# An antibody Fv on the helical face of a TetR family regulator

The Fv covered a mostly helical surface on its target, a TetR family transcriptional regulator C-terminal domain-containing protein from Actinomycetes. One long helix ran through the site, mixing acidic and nonpolar side chains, with neighbouring helices and loops completing the patch.

Target sequence: MANLADFDSRPGQVRDALSRQHRDWLALIESELRHAVDAGEIAELDTGLVAFQIDAVLAAANTALRLGDEDAVDKVRRVVDGFLAPPR

Starting Fv: VH: EVQLVESGGALVQPGRSLRLSCAASGFPFELFSMHWVRQAPGKGLEWVSGIYWLKDFKGYADSVKGRFTISRDNAKNSLYLQVNSLRAEDTALYYCVKEAPPSGMFDDDDLYKNYWGQGTLVTVSS VL: DIVMTQFPLSLPVTPGEPASISCRSSQSLLNSYGANLLDWYLQKPGQSPQLLIYLASNRASGVPDRFSGSGSGTDFTLKISRVEAEDVGVYYCMQSLKRYTFGQGTRLEIK

Structure prediction before any mutation:
């Protein structure tokens, strides 16, 4: 992952490219949520909002991994399980 | 280097069952969504089933729902497809597919590609 | 189910000339983030498919810049600015908004 600090003061073209990359990332997460809802694996939810929440959790996990917390992947799975409800 | 090696395809009679396997290497397997895609001889591509890194949720094409079961074993880096009640129209080369990651956790490298195996052939004939 | 329709199904081209392949979906492929969930694949003779373009317009890693994708909603185009012999194969579009559906394929051949 590119160092975000390297882009904070750059021209608008670089900032726009990073924004598109992040949007595309969120869209891929939302796509997986939509597939799970459509398959009946989880209850209907705001896929855009939950994608944002999952992105935030993954960002935290990336930081934790870089600081040596080898349990970060398991923490992501446990936190995400808390966001997702089975269908009624 | 990412590698996907499928196995378990065979020539079988209608109504029989097979278990297809895909041995994966070169990436942290449990963090990636995986799929089966098939291609009948001389025909186009058809998505069959997927299993998502997110809580291992599973999806199936309508043509196989109720007959096929996807699963994964993260300890063995292996993806499976149990194919039951096989029909002539299930004859195809079955590809194991690694989806590009839904996560920005990884630095730029080969992990941000979709990868396909060579396929394993299932032939269903009387 | 979202139906994906490709045009043309067969595309003979002269090396060095441009090529264009169209893909139409039965419903819009935009999601809530404004991304078009449409990918393009190439299957070269005797090979497994390979990703060319994801999310309508992003080239996958290692794909030459002569390949470009465009379009939004229901109508999408893959363009090859100058066809080379190595571009021969079958091109598929695929939607990922609701499960996954491939188009029928477009066979690109050198004439």
């Amino acid at each position: 992952m590119a160092n975000l600090a390297d882009f904070d003061s750059r021209p608008g073209q670089v900032r726009d490219a990073l924004s598109r990359q992040h949007r595309d990332w969120l869209a891929l997460i939302e796509s997986e949520l939509r597939h799970a809802v459509d398959a009946g694996e989880i209850a209907e939810l705001d896929t855009g909002l939950v994608a944002f929440q999952i992105d935030a959790v993954l960002a935290a996990a990336n930081t934790a991994l870089r600081l040596g917390d080898e349990d970060a992947v398991d923490k992501v799975r446990r936190v995400v399980d808390g966001f997702l409800a089975p269908p009624r | 280097e990412v590698q996907l090696v499928e196995s378990g395809g065979a020539l079988v009679q209608p109504g029989r069952s097979l278990r297809l396997s895909c041995a994966a290497s070169g990436f942290p397997f449990e963090l990636f969504s995986m799929h089966w895609v098939r291609q009948a001889p001389g025909k186009g591509l058809e998505w069959v089933s997927g299993i998502y890194w997110l809580k291992d949720f599973k999806g199936y094409a309508d043509s196989v729902k109720g007959r096929f079961t996807i699963s994964r074993d993260n300890a063995k880096n292996s993806l499976y497809l149990q194919v039951n009640s096989l029909r002539a129209e299930d004859t195809a080369l079955y590809y194991c597919v690694k989806e590009a990651p839904p996560s920005g956790m990884f630095d730029d490298d080969d992990l941000y590609k979709n990868y396909w195996g060579q396929g394993t052939l299932v032939t269903v004939s009387s | 189910d979202i139906v994906m329709t490709q045009f043309p199904l067969s595309l003979p081209v002269t090396p060095g000339e441009p090529a264009s392949i169209s893909c139409r979906s039965s419903q819009s492929l935009l999601n809530s983030y404004g991304a078009n969930l449409l990918d393009w694949y190439l299957q070269k003779p005797g090979q497994s498919p390979q990703l060319l373009i994801y999310l309508a317009s992003n080239r996958a890693s290692g794909v030459p810049d002569r390949f470009s994708g465009s379009g939004s909603g229901t109508d999408f185009t893959l363009k090859i600015s100058r066809v080379e012999a190595e571009d021969v194969g079958v091109y598929y579009c695929m939607q990922s908004l609701k499960r996954y559906t491939f188009g029928q394929g477009t066979r690109l051949e050198i004439k």

All structures and binding effects came from computation, not experiment. Numbering ran sequentially along each chain rather than by an antibody scheme. Each design was compared with the baseline, the best sequence up to that point.

## The CDR-H2 and CDR-H3 contacts

Design 1 combined heavy-chain G59D and D107Y with light-chain L97E and R99Y. The first three original residues only grazed the target, while the R99 backbone hydrogen-bonded to target H35. Bottom line on this set: poorer predicted binding. No reliable bound structure emerged, so contacts could not explain the loss.

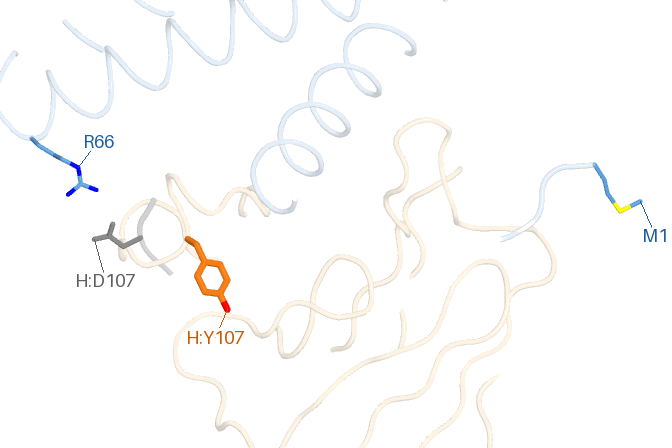
Heavy-chain D107Y beside target M1 and R66, with the old side chain gray, the new one orange and target residues blue. Throughout, dashed lines are the polar contacts of just the one model drawn; the discussion ignores those that don't recur across predictions.

Design 2 introduced heavy-chain L54I and G104Q with light-chain L97R. L54 had rested against target L33, I54 and L84; the other two made only glancing contact. Basically, these mutations pushed predicted binding upward, and they entered the baseline. Heavy-chain I54 kept target L33, Q104 lay against target W25, and the light-chain R97 backbone hydrogen-bonded to target H35. Heavy-chain W53 and D56 also gained polar links to target R77, so the benefit may have been distributed.

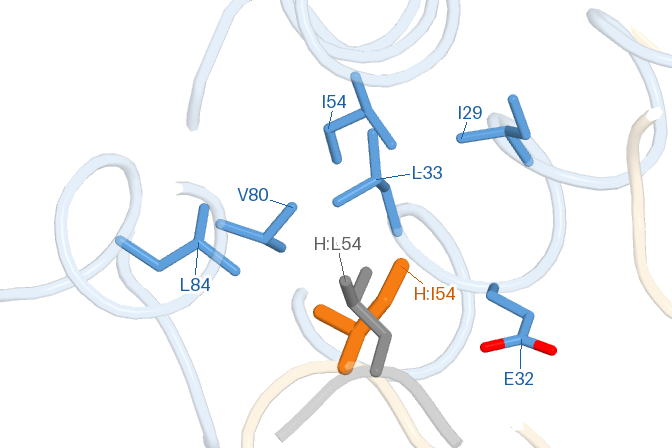
Heavy-chain L54I among target L33, I54, V80 and L84.

Design 3 carried heavy-chain K55V and D56W with light-chain S32H. K55 had touched target I42 and L84, D56 had a salt bridge to target R77, and S32 hydrogen-bonded to target E30. The sequence containing these mutations was predicted to bind more loosely and was dropped. All three replacements made packing contacts, which probably did not repay the two lost bonds to charged side chains.

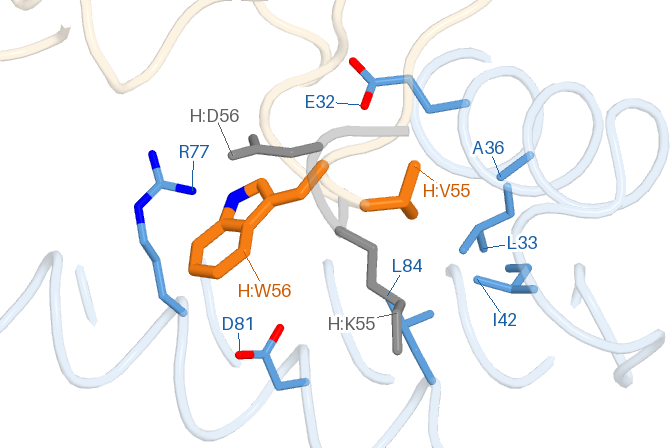
Heavy-chain K55V and D56W with target L33, A36, I42, R77 and L84.

Design 4 paired heavy-chain E99G and Q104N. E99 had sat near the similarly charged target E32, and Q104 against target W25. The predicted outcome was no real change in binding, and the baseline stayed. N104 still reached W25 and the charge repulsion disappeared, but heavy-chain P102 lost target L28 and I29, perhaps cancelling any benefit.

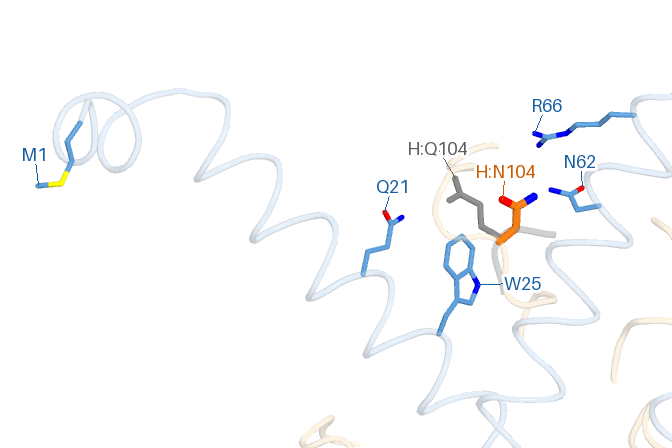
Heavy-chain Q104N near target Q21, W25 and N62.

## The long helix and the adjoining nonpolar patch

Design 5 joined heavy-chain S33L to light-chain Y33F. The serine had hydrogen-bonded to target E32; the tyrosine lay across target L26, A27 and E30 and bonded to the target G48 backbone. Bottom line on the pair: far poorer predicted binding. The complex could not be modelled reliably. Each mutation removed a bonding hydroxyl, a plausible cost, though their effects could not be separated.

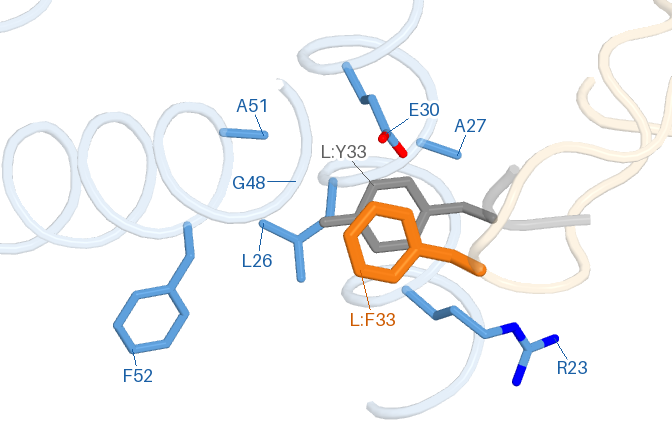
Light-chain Y33F beside target L26, A27, E30 and G48.

Design 6 made heavy-chain M105L and D109E with light-chain L30V and N31M. M105 had touched target L58 and A61, N31 hydrogen-bonded to target A27 and E30, and the others had no lasting contact. Basically, the set moved predicted binding upward and became the baseline. Heavy-chain L105 added target L65, while light-chain M31 exchanged the hydrogen bonds for packing against the same partners. Better nonpolar fit at either site was a likely contributor.

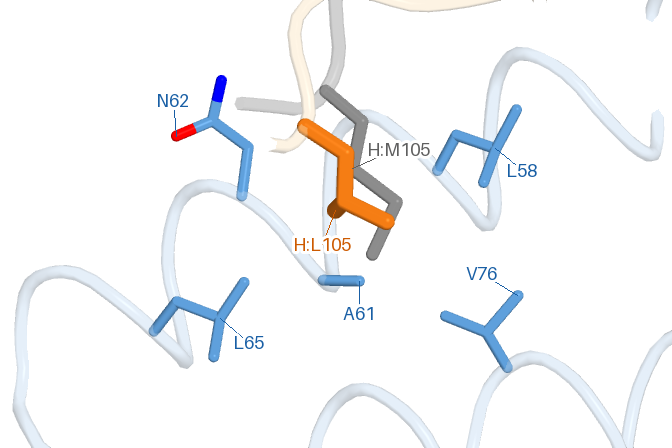
Heavy-chain M105L with target L58, A61, N62 and L65.

Design 7 combined heavy-chain Y52R and S103Q with light-chain S32D and N58I. Y52 had contacted target E32 and H35, S103 touched target L58, and S32 and N58 hydrogen-bonded to target E30 and D24, respectively. This sequence was predicted to bind much more loosely. R52 formed a salt bridge with target E32 and Q103 reached target Q21 and W25, but both light-chain positions disengaged and heavy-chain position 52 lost H35. Placing aspartate beside target E30 probably added repulsion.

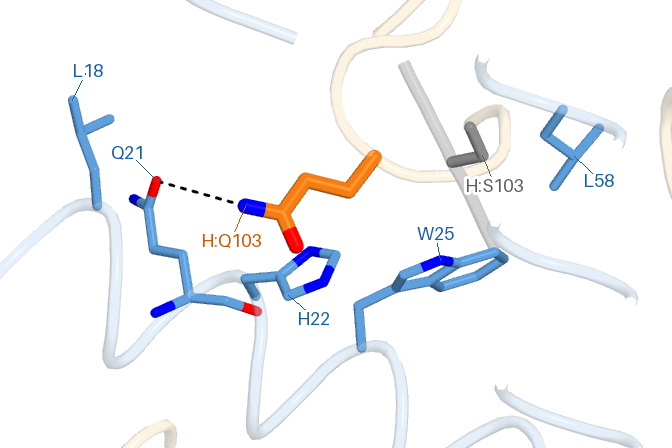
Heavy-chain S103Q near target Q21, W25 and L58.

Design 8 contained heavy-chain E30D, S33R, D56G and Y112F. Heavy-chain E30 and D56 had engaged target R77, S33 bonded to target E32, and Y112 had no stable partner. The computed outcome was essentially unchanged binding, and nothing was kept. R33 made a salt bridge to target E32 and hydrogen bonds to target L28 and S31, possibly offset by D30 and G56 releasing R77.

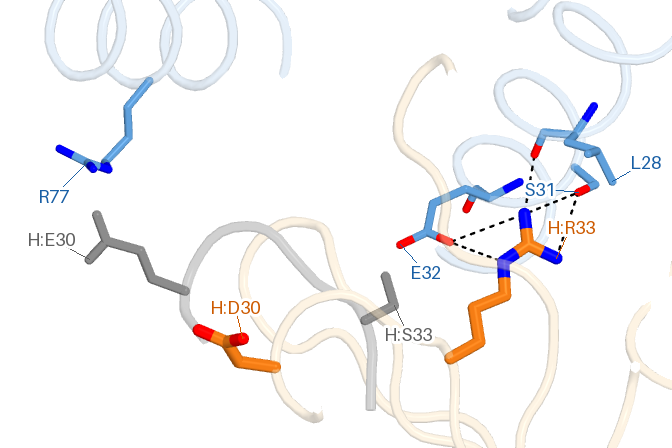
Heavy-chain S33R and E30D with target L28, S31, E32 and R77.

Design 9 paired heavy-chain K58R and L105Y. K58 had skimmed target A39 and E41, while L105 sat against target L58, A61 and L65. Bottom line on these two: weaker predicted binding. R58 remained peripheral, and Y105 contacted target L58, A59 and N62 but lost A61 and L65. A bulky, polar-tipped ring may have suited this patch less than an aliphatic chain.

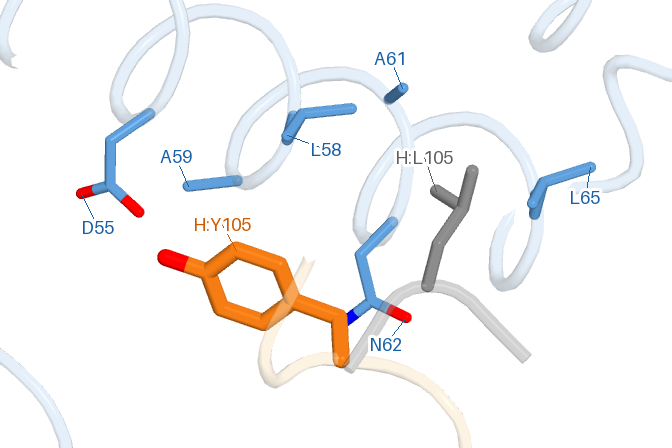
Heavy-chain L105Y among target L58, A59, A61, N62 and L65.

Design 10 combined the heavy-chain reversion I54L with light-chain R97Y. The isoleucine had touched target L33 and V80; R97 brushed target R34 and H35. Basically, the pair pushed predicted binding downward. Heavy-chain L54 traded target V80 for E32 and L84, and Y97 only grazed H35. This agreed with design 2 in suggesting a preference for isoleucine, although light-chain position 97 changed both times.

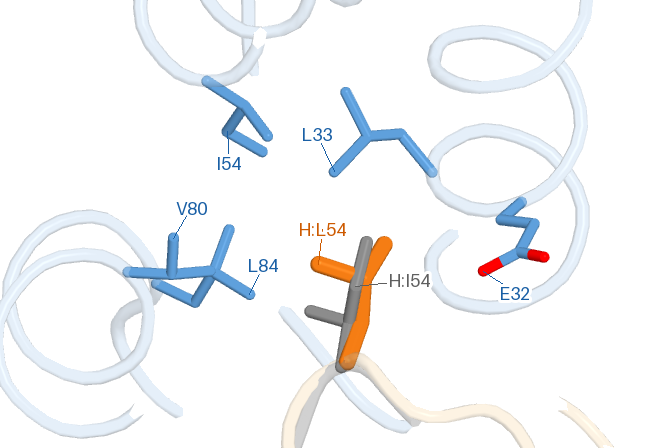
Heavy-chain I54L beside target E32, L33, V80 and L84.

## Around target H35

Design 11 carried heavy-chain S33G and Y52R with light-chain N58S and K98V. S33, Y52 and N58 had hydrogen-bonded to target E32, H35 and D24, respectively, while K98 lay at the margin. The sequence containing them was predicted to bind far more loosely. It gave no trustworthy pose; disturbing several polar anchors together was a possible cause.

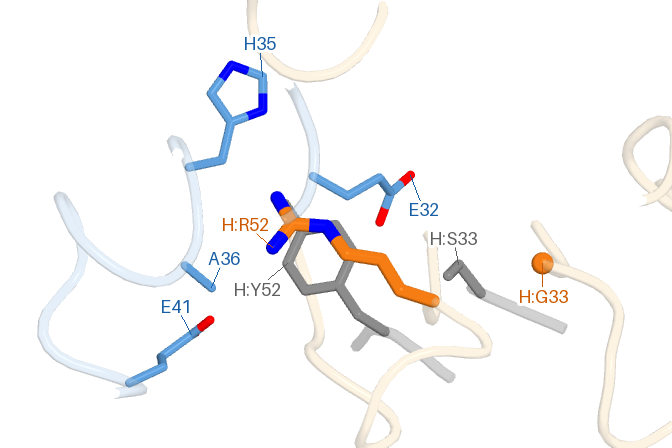
Heavy-chain Y52R and S33G near target E32, H35, A36 and E41.

Design 12 made light-chain R97K and Y100D. R97 had been marginal, whereas Y100 leaned on target H35. The predicted outcome was no appreciable change in binding, so the baseline stood. Both new residues touched the target only lightly. Fresh backbone hydrogen bonds from light-chain S96 and K98 to target S31 and H35 may have compensated for the missing ring.

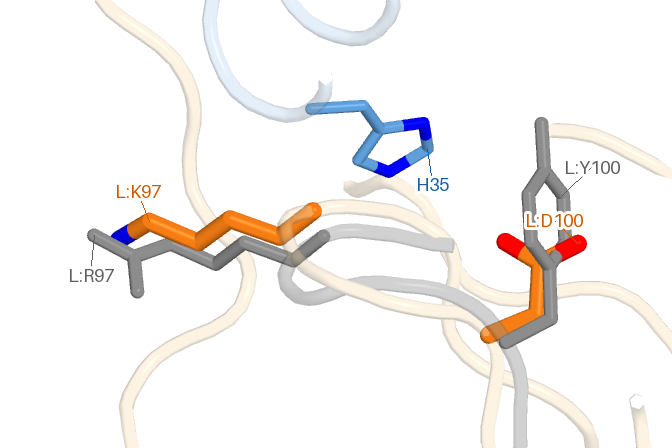
Light-chain R97K and Y100D beside target H35.

Design 13 introduced heavy-chain F29L, A100F and P101F with light-chain R99P. Of the original residues, only R99 had a persistent contact, its backbone bond to target H35. Bottom line on this group: improved predicted binding, and a new baseline. Heavy-chain F100 and F101 reached target L28 and L58, respectively. Light-chain P99 lost the H35 bond, but its neighbour K98 gained one. Covering the two leucines with aromatic rings plausibly supplied the gain.

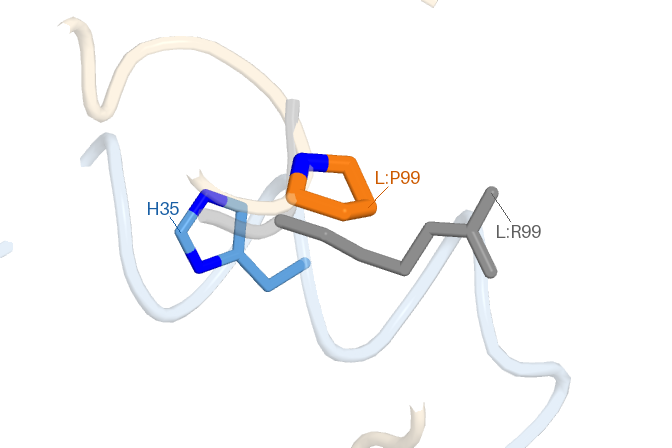
Light-chain R99P next to target H35.

Design 14 combined heavy-chain D107P with light-chain M31N and Y100R. D107 had grazed target R66, M31 covered target A27 and E30, and Y100 rested on target H35. Basically, these mutations sent predicted binding downward. N31 bonded to the A27 backbone without methionine's packing, R100 scarcely reached H35, and P107 had no regular partner. Lost packing, or a loop reshaped by proline, could have been responsible.

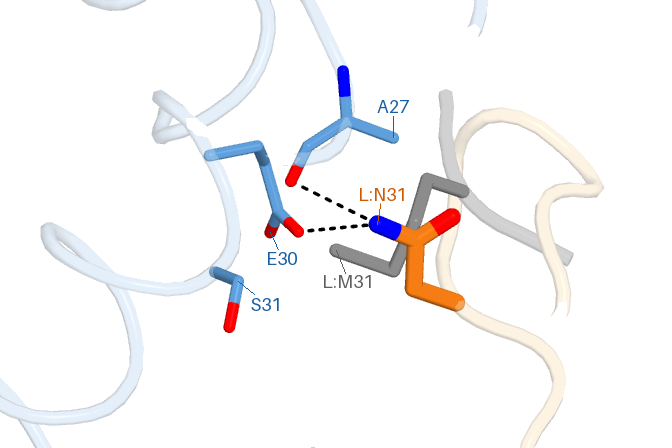
Light-chain M31N with target A27, E30 and S31.

Design 15 carried heavy-chain E30Q and Y52W with light-chain N58H and R97N. Y52 had lain against target E32 and H35, hydrogen-bonding to the latter; N58 bonded to target D24, and the other two were peripheral. This sequence bound more loosely in the prediction. H58 kept D24, and Q30 and N97 gained backbone bonds to target R77 and H35. However, W52 lost H35 and CDR-H3 lost contacts with target I29 and L58, which may have outweighed the additions.

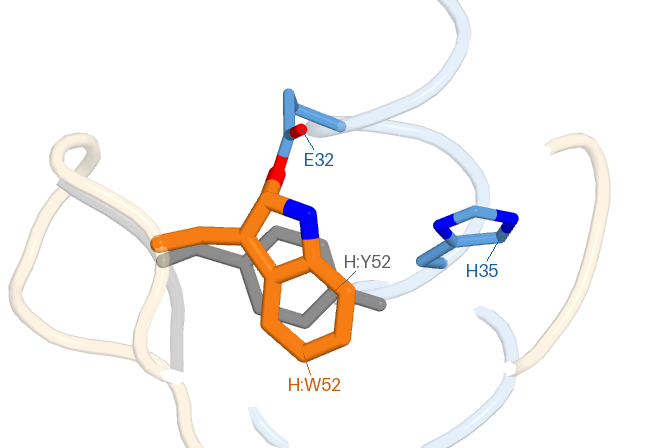
Heavy-chain Y52W beside target E32 and H35.

## From target W25 to the end of the long helix

Design 16 made heavy-chain E99S and P102F with light-chain N58K and Y100L. P102 had nestled among target W25, L28 and I29; E99, N58 and Y100 faced target E32, D24 and H35, respectively. The predicted outcome was a loss of binding. Light-chain K58 formed a salt bridge with D24, but the other replacements held no contact, and heavy-chain Y52 lost its H35 bond. The new charge pair apparently could not cover those losses.

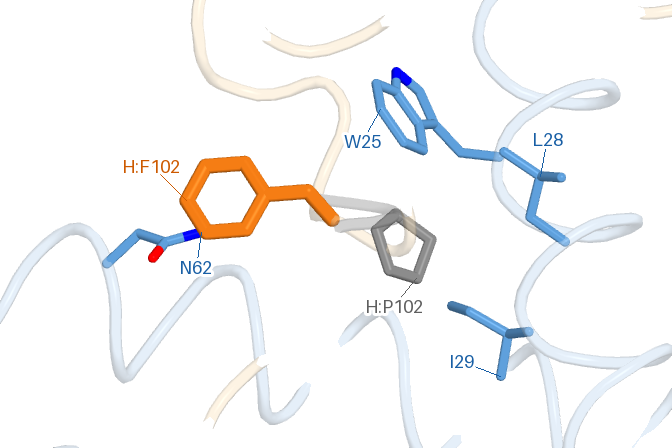
Heavy-chain P102F near target W25, L28, I29 and N62.

Design 17 combined heavy-chain F57W and F100Y with light-chain Y33L and L37R. F57 had covered target A36, E41, I42 and L84, and F100 target L28. Y33 bonded to the target G48 backbone, and L37 touched target A27 and S31. Bottom line on the combination: much poorer predicted binding. Both heavy-chain rings kept their partners, while light-chain L33 lost G48 and R37 left A27, hydrogen-bonding to S31. The light-chain mutations therefore seemed the likelier cause.

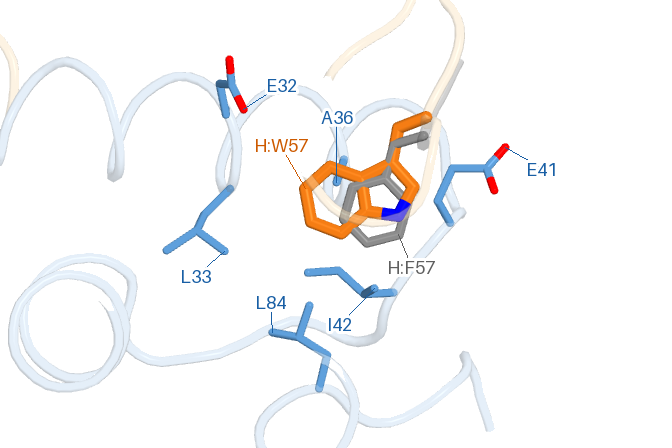
Heavy-chain F57W among target L33, A36, E41, I42 and L84.

Design 18 paired heavy-chain P102L with light-chain P99Y. P102 had contacted target W25, L28 and I29, whereas P99 only brushed target H35. Basically, the pair pushed predicted binding upward and was kept. L102 merely grazed target L58, but Y99 spread across target H35, D38 and A39, hydrogen-bonding to H35 and the A39 backbone. The tyrosine seemed the likelier contributor, though it was never tested alone and had also appeared, with different companions, in the weaker design 1.

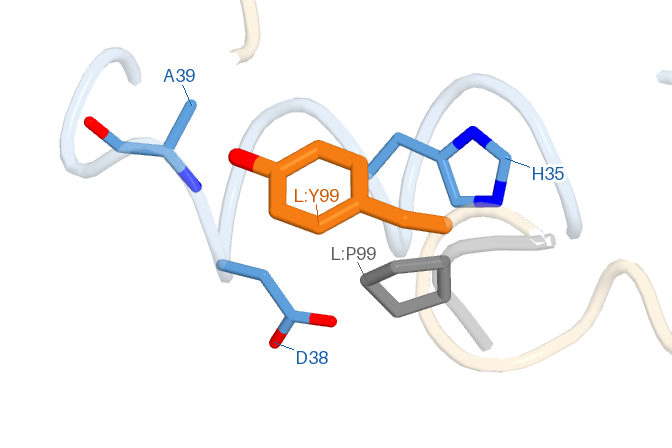
Light-chain P99Y with target H35, D38 and A39.

## The whole interface

Design 18 was the best overall, with far better predicted binding than the starting Fv and a confidently modelled interface. It accumulated the mutations of designs 2, 6, 13 and 18.

Final Fv: VH: EVQLVESGGALVQPGRSLRLSCAASGFPLELFSMHWVRQAPGKGLEWVSGIYWIKDFKGYADSVKGRFTISRDNAKNSLYLQVNSLRAEDTALYYCVKEFFLSQLFDDEDLYKNYWGQGTLVTVSS VL: DIVMTQFPLSLPVTPGEPASISCRSSQSLVMSYGANLLDWYLQKPGQSPQLLIYLASNRASGVPDRFSGSGSGTDFTLKISRVEAEDVGVYYCMQSRKYYTFGQGTRLEIK

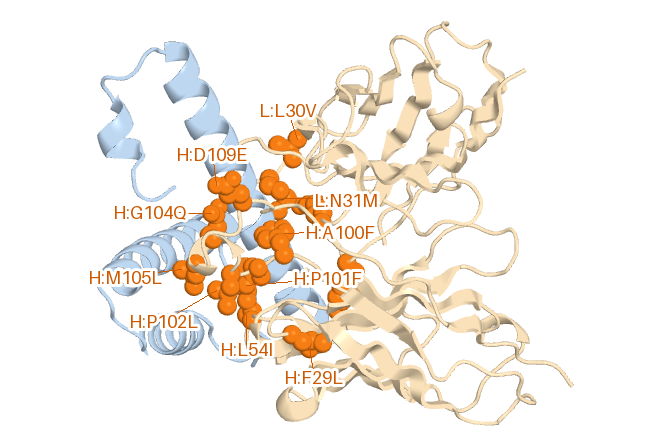
The final complex, with the target pale blue, the binder pale orange and side chains that differ from the start shown as orange spheres.

The predictions favored nonpolar coverage on and beside the long helix. On the heavy chain, that meant aliphatic I54 against target L33, aliphatic L105 against target L58, A61 and L65, aromatic F100 over target W25 and L28, and the rings of W53 and F57 near target V80 and A36. On the light chain, it meant flexible M31 over target A27 and E30, and tyrosine at position 99 along target H35 to A39. Since mutations always came in groups, these individual preferences remained inferences.

The favored designs also kept their polar anchors: heavy-chain S33 and Y52 to target E32 and H35, and light-chain S32, Y33 and N58 to target E30, G48 and D24. Arginine at heavy-chain position 33, which still engaged E32, appeared tolerable. The predictions argued against stripping hydrogen-bonding groups from these anchors, placing an acid beside target E30, or putting tyrosine at heavy-chain position 105. They also gave no support to trading established packing and hydrogen bonds for a new salt bridge.